# Nanobody substitutions against a bacterial DNA base-flipping protein

Target, a bacterial DNA base-flipping protein: MQIDPQTHTLFPRVYDIVRQVPAGKVTTYGDVAQLVGQGCDARIVGYAMAVCPEDVPWQRVINAQGKISLRGEHAEKQRLRLEAEGISFDSRGKIDLKRSRWAGPNGEFAPTQPSLFE

Starting nanobody (both chains numbered sequentially): QVQLVESVGGLVQPGDSLRLSCAASGPNVNDYLIAWFRQVPGKEREFVSHIFPDNIANYADSVEGRFTISRDSAKRTVYLQMNTLAPEDTAAYYCAATDEYGPFSREASFYDSWGQGTLVTVSS

Here is the predicted structure of the unmutated complex.
Amino acid sequence: MQIDPQTHTLFPRVYDIVRQVPAGKVTTYGDVAQLVGQGCDARIVGYAMAVCPEDVPWQRVINAQGKISLRGEHAEKQRLRLEAEGISFDSRGKIDLKRSRWAGPNGEFAPTQPSLFE
Amino acid sequence: QVQLVESVGGLVQPGDSLRLSCAASGPNVNDYLIAWFRQVPGKEREFVSHIFPDNIANYADSVEGRFTISRDSAKRTVYLQMNTLAPEDTAAYYCAATDEYGPFSREASFYDSWGQGTLVTVSS
Repeated sequence: MQIDPQTHTLFPRVYDIVRQVPAGKVTTYGDVAQLVGQGCDARIVGYAMAVCPEDVPWQRVINAQGKISLRGEHAEKQRLRLEAEGISFDSRGKIDLKRSRWAGPNGEFAPTQPSLFE
Repeated sequence: QVQLVESVGGLVQPGDSLRLSCAASGPNVNDYLIAWFRQVPGKEREFVSHIFPDNIANYADSVEGRFTISRDSAKRTVYLQMNTLAPEDTAAYYCAATDEYGPFSREASFYDSWGQGTLVTVSS
């Protein structure tokens, strides 16, 4: 094995988190990495998604700009799956993260009220 | 704009080993996912192996345990060590590259840049 054992142990955690994202919501590679912890970053989440099991709702993971990062026919497949789940894309191909972003299992990413005093 | 050049393949006997290399050039090539595919005439290109920038590697079931992919970032080169070769490994081997990540990384259509291919023949 020439693969870093620490990195491989993170993949099951990535999958467990992504499985929790409800239909009609999306998450980002960075949000998943933050929930995994233990040195996980968005690149490692991307690696895990590249080889994920069939039951993982991979379509619900997008980039921090609210966009599908894939290109061509693969982007279209992801878009169609998300649209079937009730996700809308604007004319620039962006998802409104204020509306559609999964808040996390404990609300880690929930929107905060704007503060008029800060 | 990434360019890929495979080493010369070869004619070998069953059970032999062969090492292929893929030299990559262009901007940020060390950040690319590099893969090996192979193709028998009349068939689709088949995924063999790929390696991420952080040296995380994955393999097709048919080659796991026999083939090893590795990456030398300083030389901007990816290697495919092929051990215990059998006649069914006979194919044109292609190096491919992309800067995308997703659950399509085993599909040839996922890769934007391709080498010219190199023939590996395992006699029967």

All structures, and all gains, losses and neutral effects on binding, are computed rather than measured.

## E100Q, F104L, S105N and R106Y

These four CDR3 substitutions leave predicted binding essentially unchanged from the starting nanobody, the first parent sequence. Q100 keeps a hydrogen bond to the backbone of target R71 but loses the salt bridge. L104 gives up phenylalanine's packing against target W58, L70, H74 and K77. It and N105 form backbone hydrogen bonds with target A50, while Y106 settles against target V51. Gains may offset losses, and the parent sequence is retained.

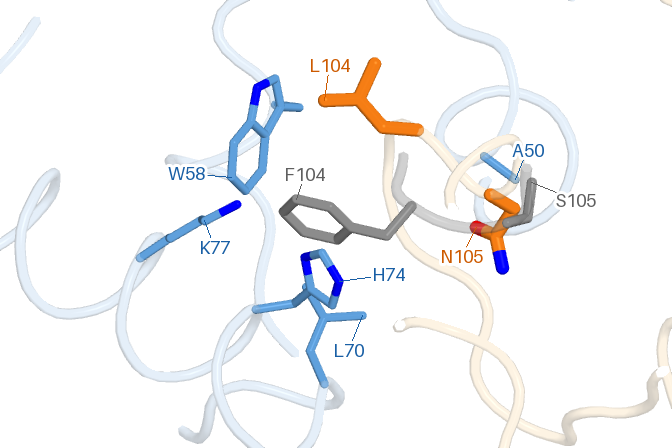
F104L and S105N with target A50, W58, L70, H74 and K77, showing old side chains in gray, new ones in orange and target residues in blue. Each close-up shows one of several predicted models, with close polar atoms joined by dashes; the text follows the consensus of the predictions, so the two can differ.

## P53I and A57M

With P53I and A57M in CDR2, the design is predicted to bind more weakly. In the parent sequence, P53 rests against target Y47, while A57 makes no lasting contact. Proline's fit or rigidity may matter, but this design cannot be placed reliably on the target.

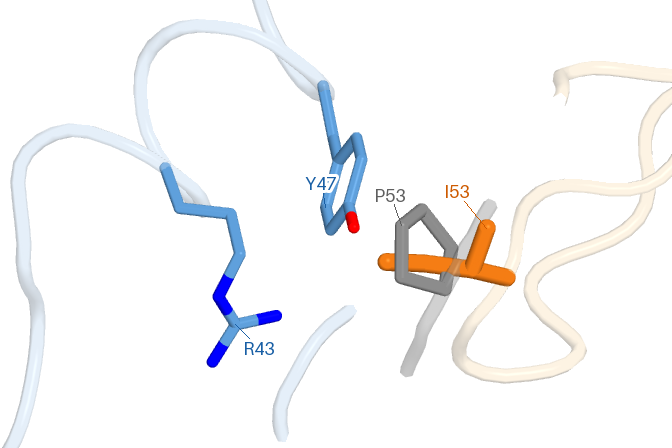
P53I beside target R43 and Y47.

## P53I and P103L

Pairing P53I with P103L greatly reduces predicted binding. The two prolines originally meet target Y47 and W58, respectively. Replacing both could loosen CDR2 and CDR3 together, though there is no dependable model of the new contacts.

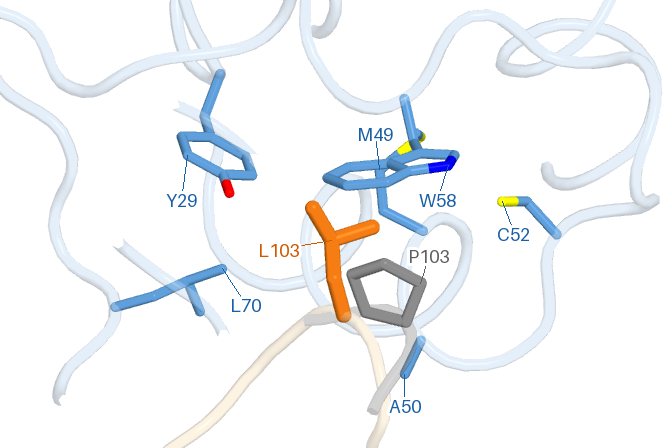
P103L amid target Y29, M49, A50, C52, W58 and L70.

## G102E and D112V

The design carrying G102E and D112V is predicted to bind much more weakly. G102 only grazes target M49, A50 and L70, and a charged side chain may not fit there. Valine also cannot reproduce the salt bridge from D112 to target R71. With the bound arrangement uncertain, either change could be responsible.

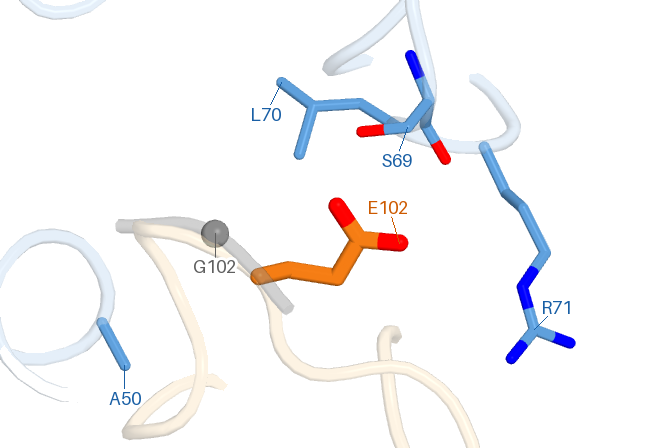
G102E near target A50, S69, L70 and R71.

## Y101G and E107D

Predicted binding is reduced by Y101G with E107D. Glycine removes a ring that lies against target G46 and Y47. Aspartate shortens a side chain that hydrogen-bonds to target H74, and keeps the negative charge originally close to target E73. Lost aromatic packing is a plausible cause, but no trustworthy structure is available to check it.

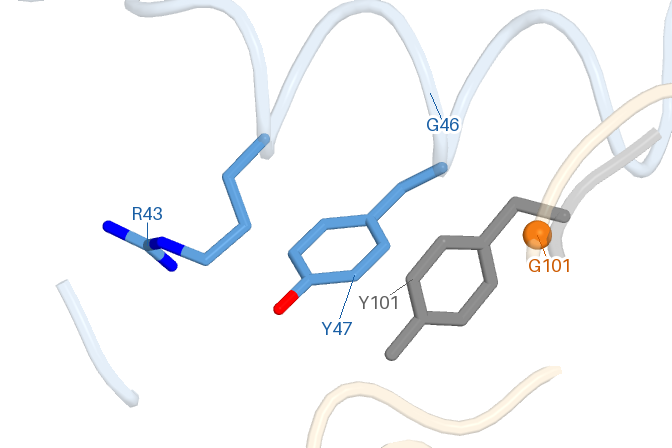
Y101G alongside target R43, G46 and Y47.

## E100I and F110L

Together, E100I and F110L make little difference to predicted binding. I100 loses glutamate's salt bridge and hydrogen bond to target R71 but still packs against that residue and target L70. L110 only brushes target L70 and H74, where phenylalanine sits closely. The charge at binder position 100 thus appears dispensable. Neither substitution is kept.

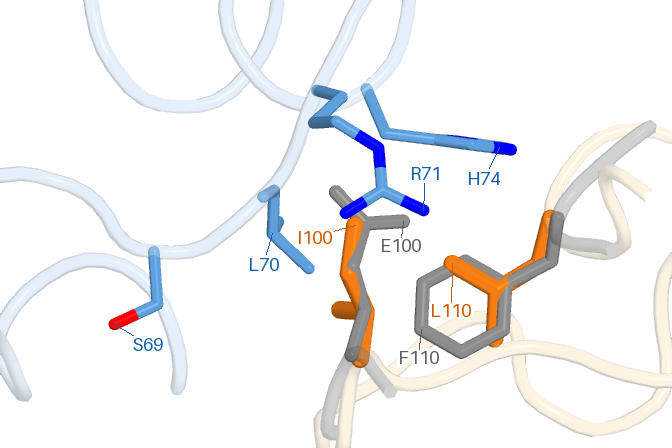
E100I and F110L with target S69, L70, R71 and H74.

## I56P

I56P leaves predicted binding about the same. Proline preserves isoleucine's contacts with target T7 and Y47 and adds target H8, suggesting that either nonpolar side chain can cover this helical surface. The parent sequence keeps I56.

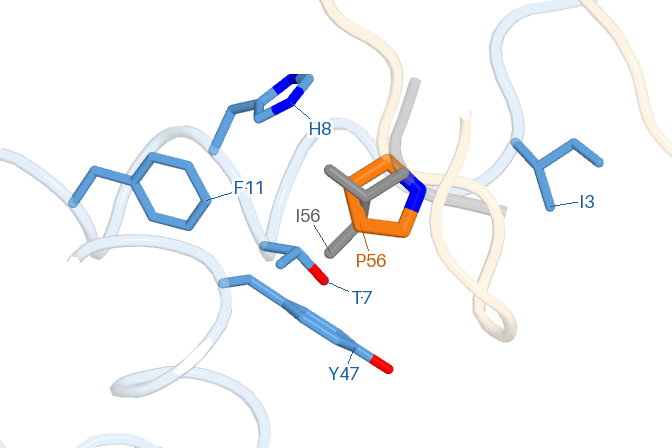
I56P facing target I3, T7, H8, F11 and Y47.

## E100V

With E100V alone, the nanobody is predicted to bind more tightly. Valine retains packing against target L70 and R71 while giving up the salt bridge and backbone hydrogen bond to R71. Binder D99 and D112 already pair with that arginine, so a third acid may not repay the cost of shedding its water. The earlier glutamine and isoleucine also remove the charge, but accompanying substitutions may mask any benefit. E100V enters the parent sequence.

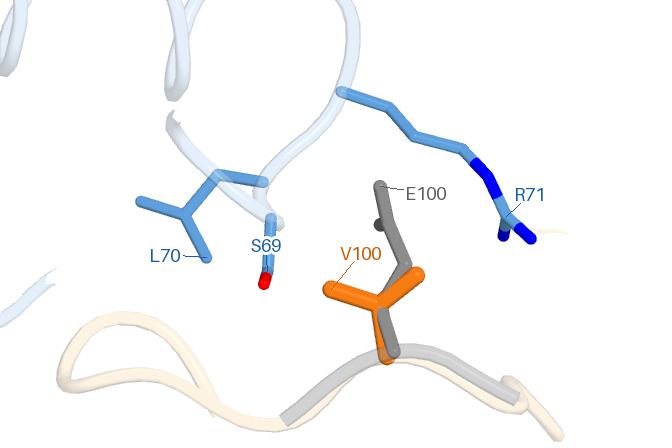
E100V next to target S69, L70 and R71.

## N58S and P103V

Adding N58S and P103V improves predicted binding. Binder residue 58 only skims target V51 before and after, and V103 takes over proline's contact with target W58. Binder S105 loses its hydrogen bond to the backbone of target A50. These contacts do not explain the gain. Both substitutions join E100V in the parent sequence.

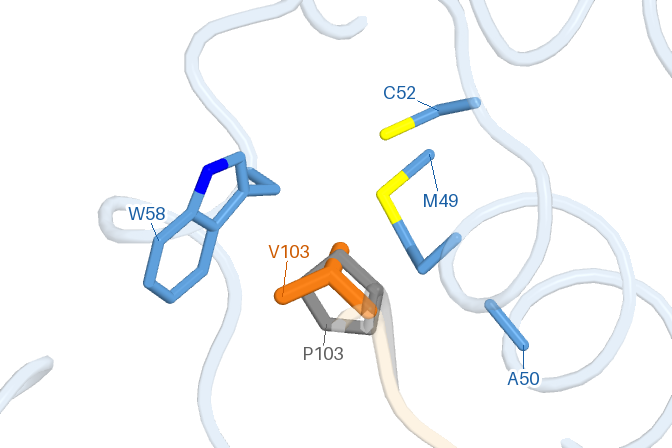
P103V with target M49, A50, C52 and W58.

## Y101W

Y101W reduces predicted binding. Tyrosine lies against both target G46 and Y47, whereas tryptophan keeps only Y47, and binder P53 loses its own contact with that residue. The larger ring seems to fit poorly among its present neighbors.

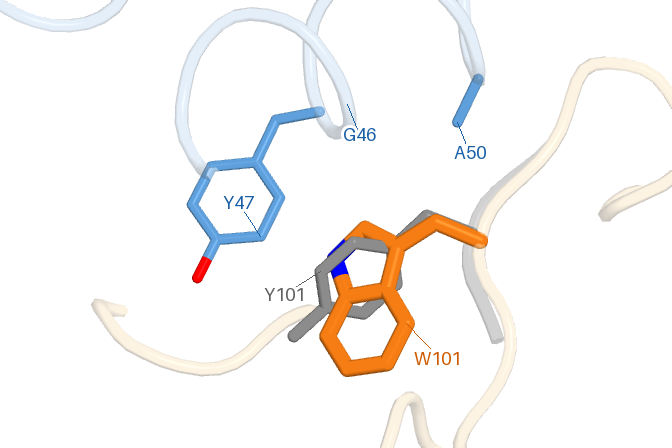
Y101W beside target G46, Y47 and A50.

## F52L, P53S, Y101D and S105D

Predicted binding falls sharply with F52L, P53S, Y101D and S105D. In the parent sequence, F52, P53 and Y101 all gather around target Y47, and S105 lightly touches target A50. Smaller or more polar replacements probably dismantle this cluster, although their positions cannot be modelled with confidence.

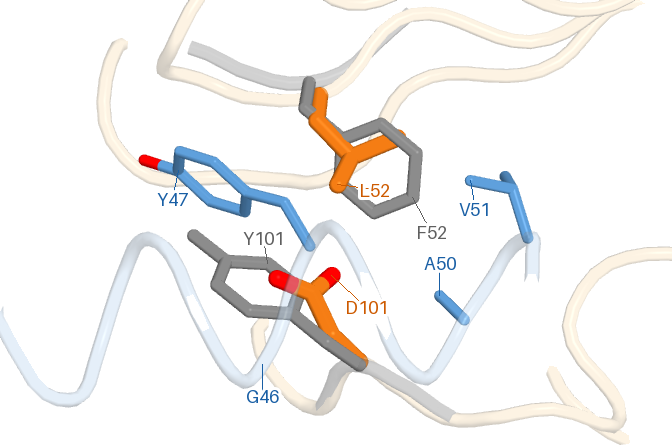
Y101D and F52L, overlaid on the earlier design's pose, with target G46, Y47, A50 and V51.

## F52L and Y101W

The combination of F52L and Y101W is predicted to bind far more weakly. Both new residues reach target Y47, but L52 loses target A50 and V51, and W101 loses target G46. Reduced coverage of this helix may account for the drop.

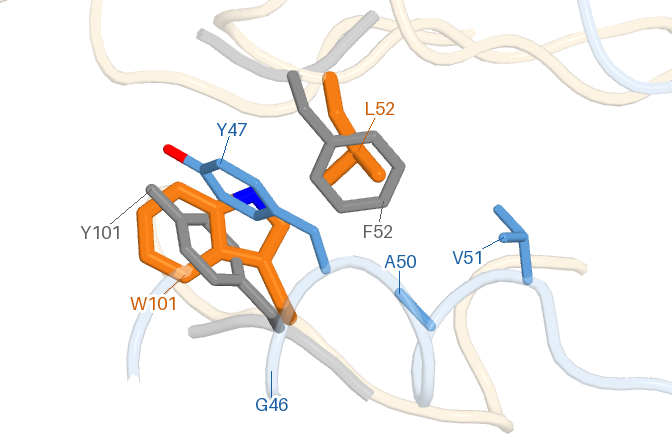
Y101W and F52L near target G46, Y47, A50 and V51.

## F52L

On its own, F52L reduces predicted binding. Phenylalanine spans target Y47, A50 and V51, while the smaller leucine meets only Y47 in this setting. The penalty is milder than with Y101W added, consistent with each contributing to the previous loss.

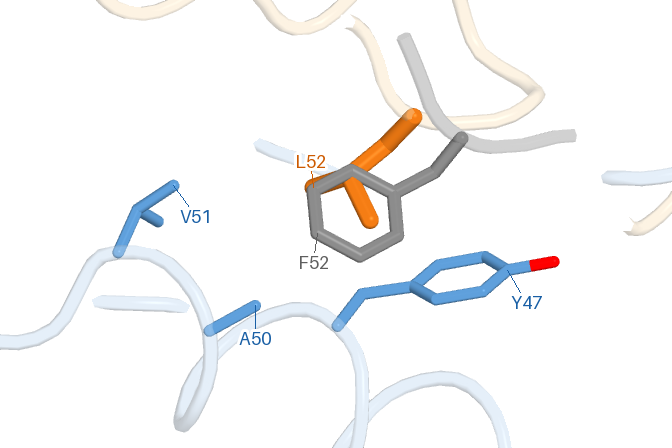
F52L facing target Y47, A50 and V51.

## Y101R and F104N

Y101R with F104N gives much weaker predicted binding. The parent sequence uses Y101 to cover target G46 and Y47, and F104 to cover target W58, L70, H74 and K77. Charged or polar groups are likely poor replacements for these rings, but no reliable complex emerges to show their contacts.

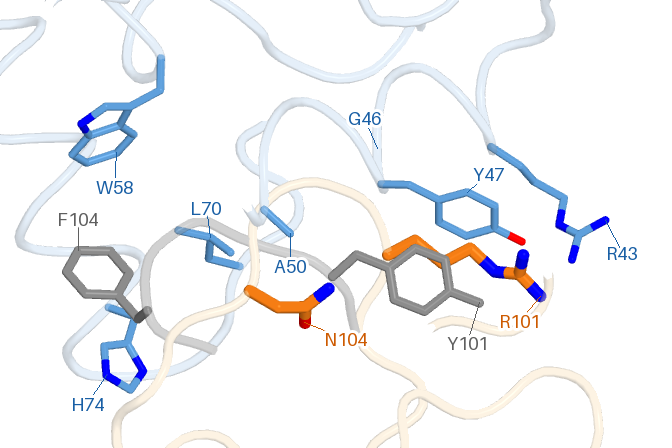
F104N and Y101R, superimposed on the earlier design's pose, with target R43, G46, Y47, A50, W58, L70 and H74.

## F52L, D54V, Y101W and V103P

The design with F52L, D54V, Y101W and the reversion V103P is predicted to bind more tightly. L52 now packs against target F11, Y47 and V51, and W101 covers both target G46 and Y47. Where D54 hardly reaches target Y47, V54 rests against it and target T7. P103 contacts target C52 as well as W58. Binder S105 regains its hydrogen bond to target A50, while binder I56 loses target T7.

Because F52L and Y101W together sharply reduce predicted binding in the same parent sequence, the reversal depends on D54V, V103P or both. They may let the loops settle differently around the target helix. All four substitutions are kept.

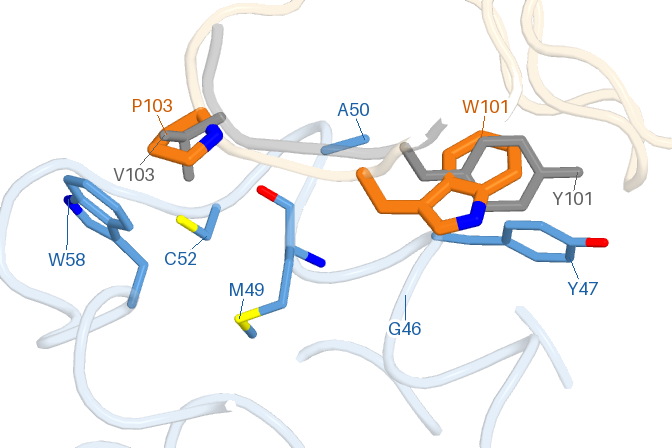
Y101W and V103P with target G46, Y47, M49, A50, C52 and W58.

## F52L, D54V, N58S, E100V and Y101W together

The best design overall carries these five substitutions and is predicted to bind much more tightly than the starting nanobody, with a confidently modelled interface.

Final sequence: QVQLVESVGGLVQPGDSLRLSCAASGPNVNDYLIAWFRQVPGKEREFVSHILPVNIASYADSVEGRFTISRDSAKRTVYLQMNTLAPEDTAAYYCAATDVWGPFSREASFYDSWGQGTLVTVSS

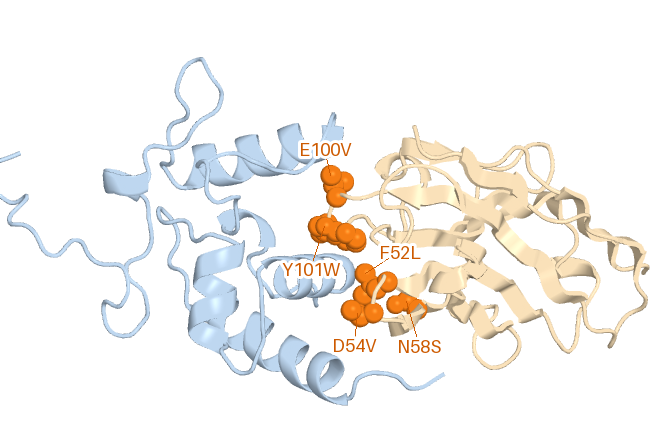
The whole final complex, with the target in pale blue, the nanobody in pale orange and side chains that differ from the start as orange spheres.

## What this target wants from a binder

The predictions favor nonpolar coverage of target Y47, supplied by binder L52, P53, V54 and an aromatic ring at 101. Binder P103, F104 and F110 cover a second patch formed by target W58, L70 and H74, although designs with leucine at 104 or 110 hold level. At target R71, the favored arrangement combines binder acids D99 and D112 with valine at 100. Binder S105 and E107 add hydrogen bonds to target A50 and H74.

The predictions disfavor designs containing P53I, pairing G102E with D112V, or placing glycine or a charge at binder position 101, though each is tested only in combination. Side-chain size around target Y47 depends on context: L52 and W101 are favored only alongside V54 and P103, so these positions are best evaluated together.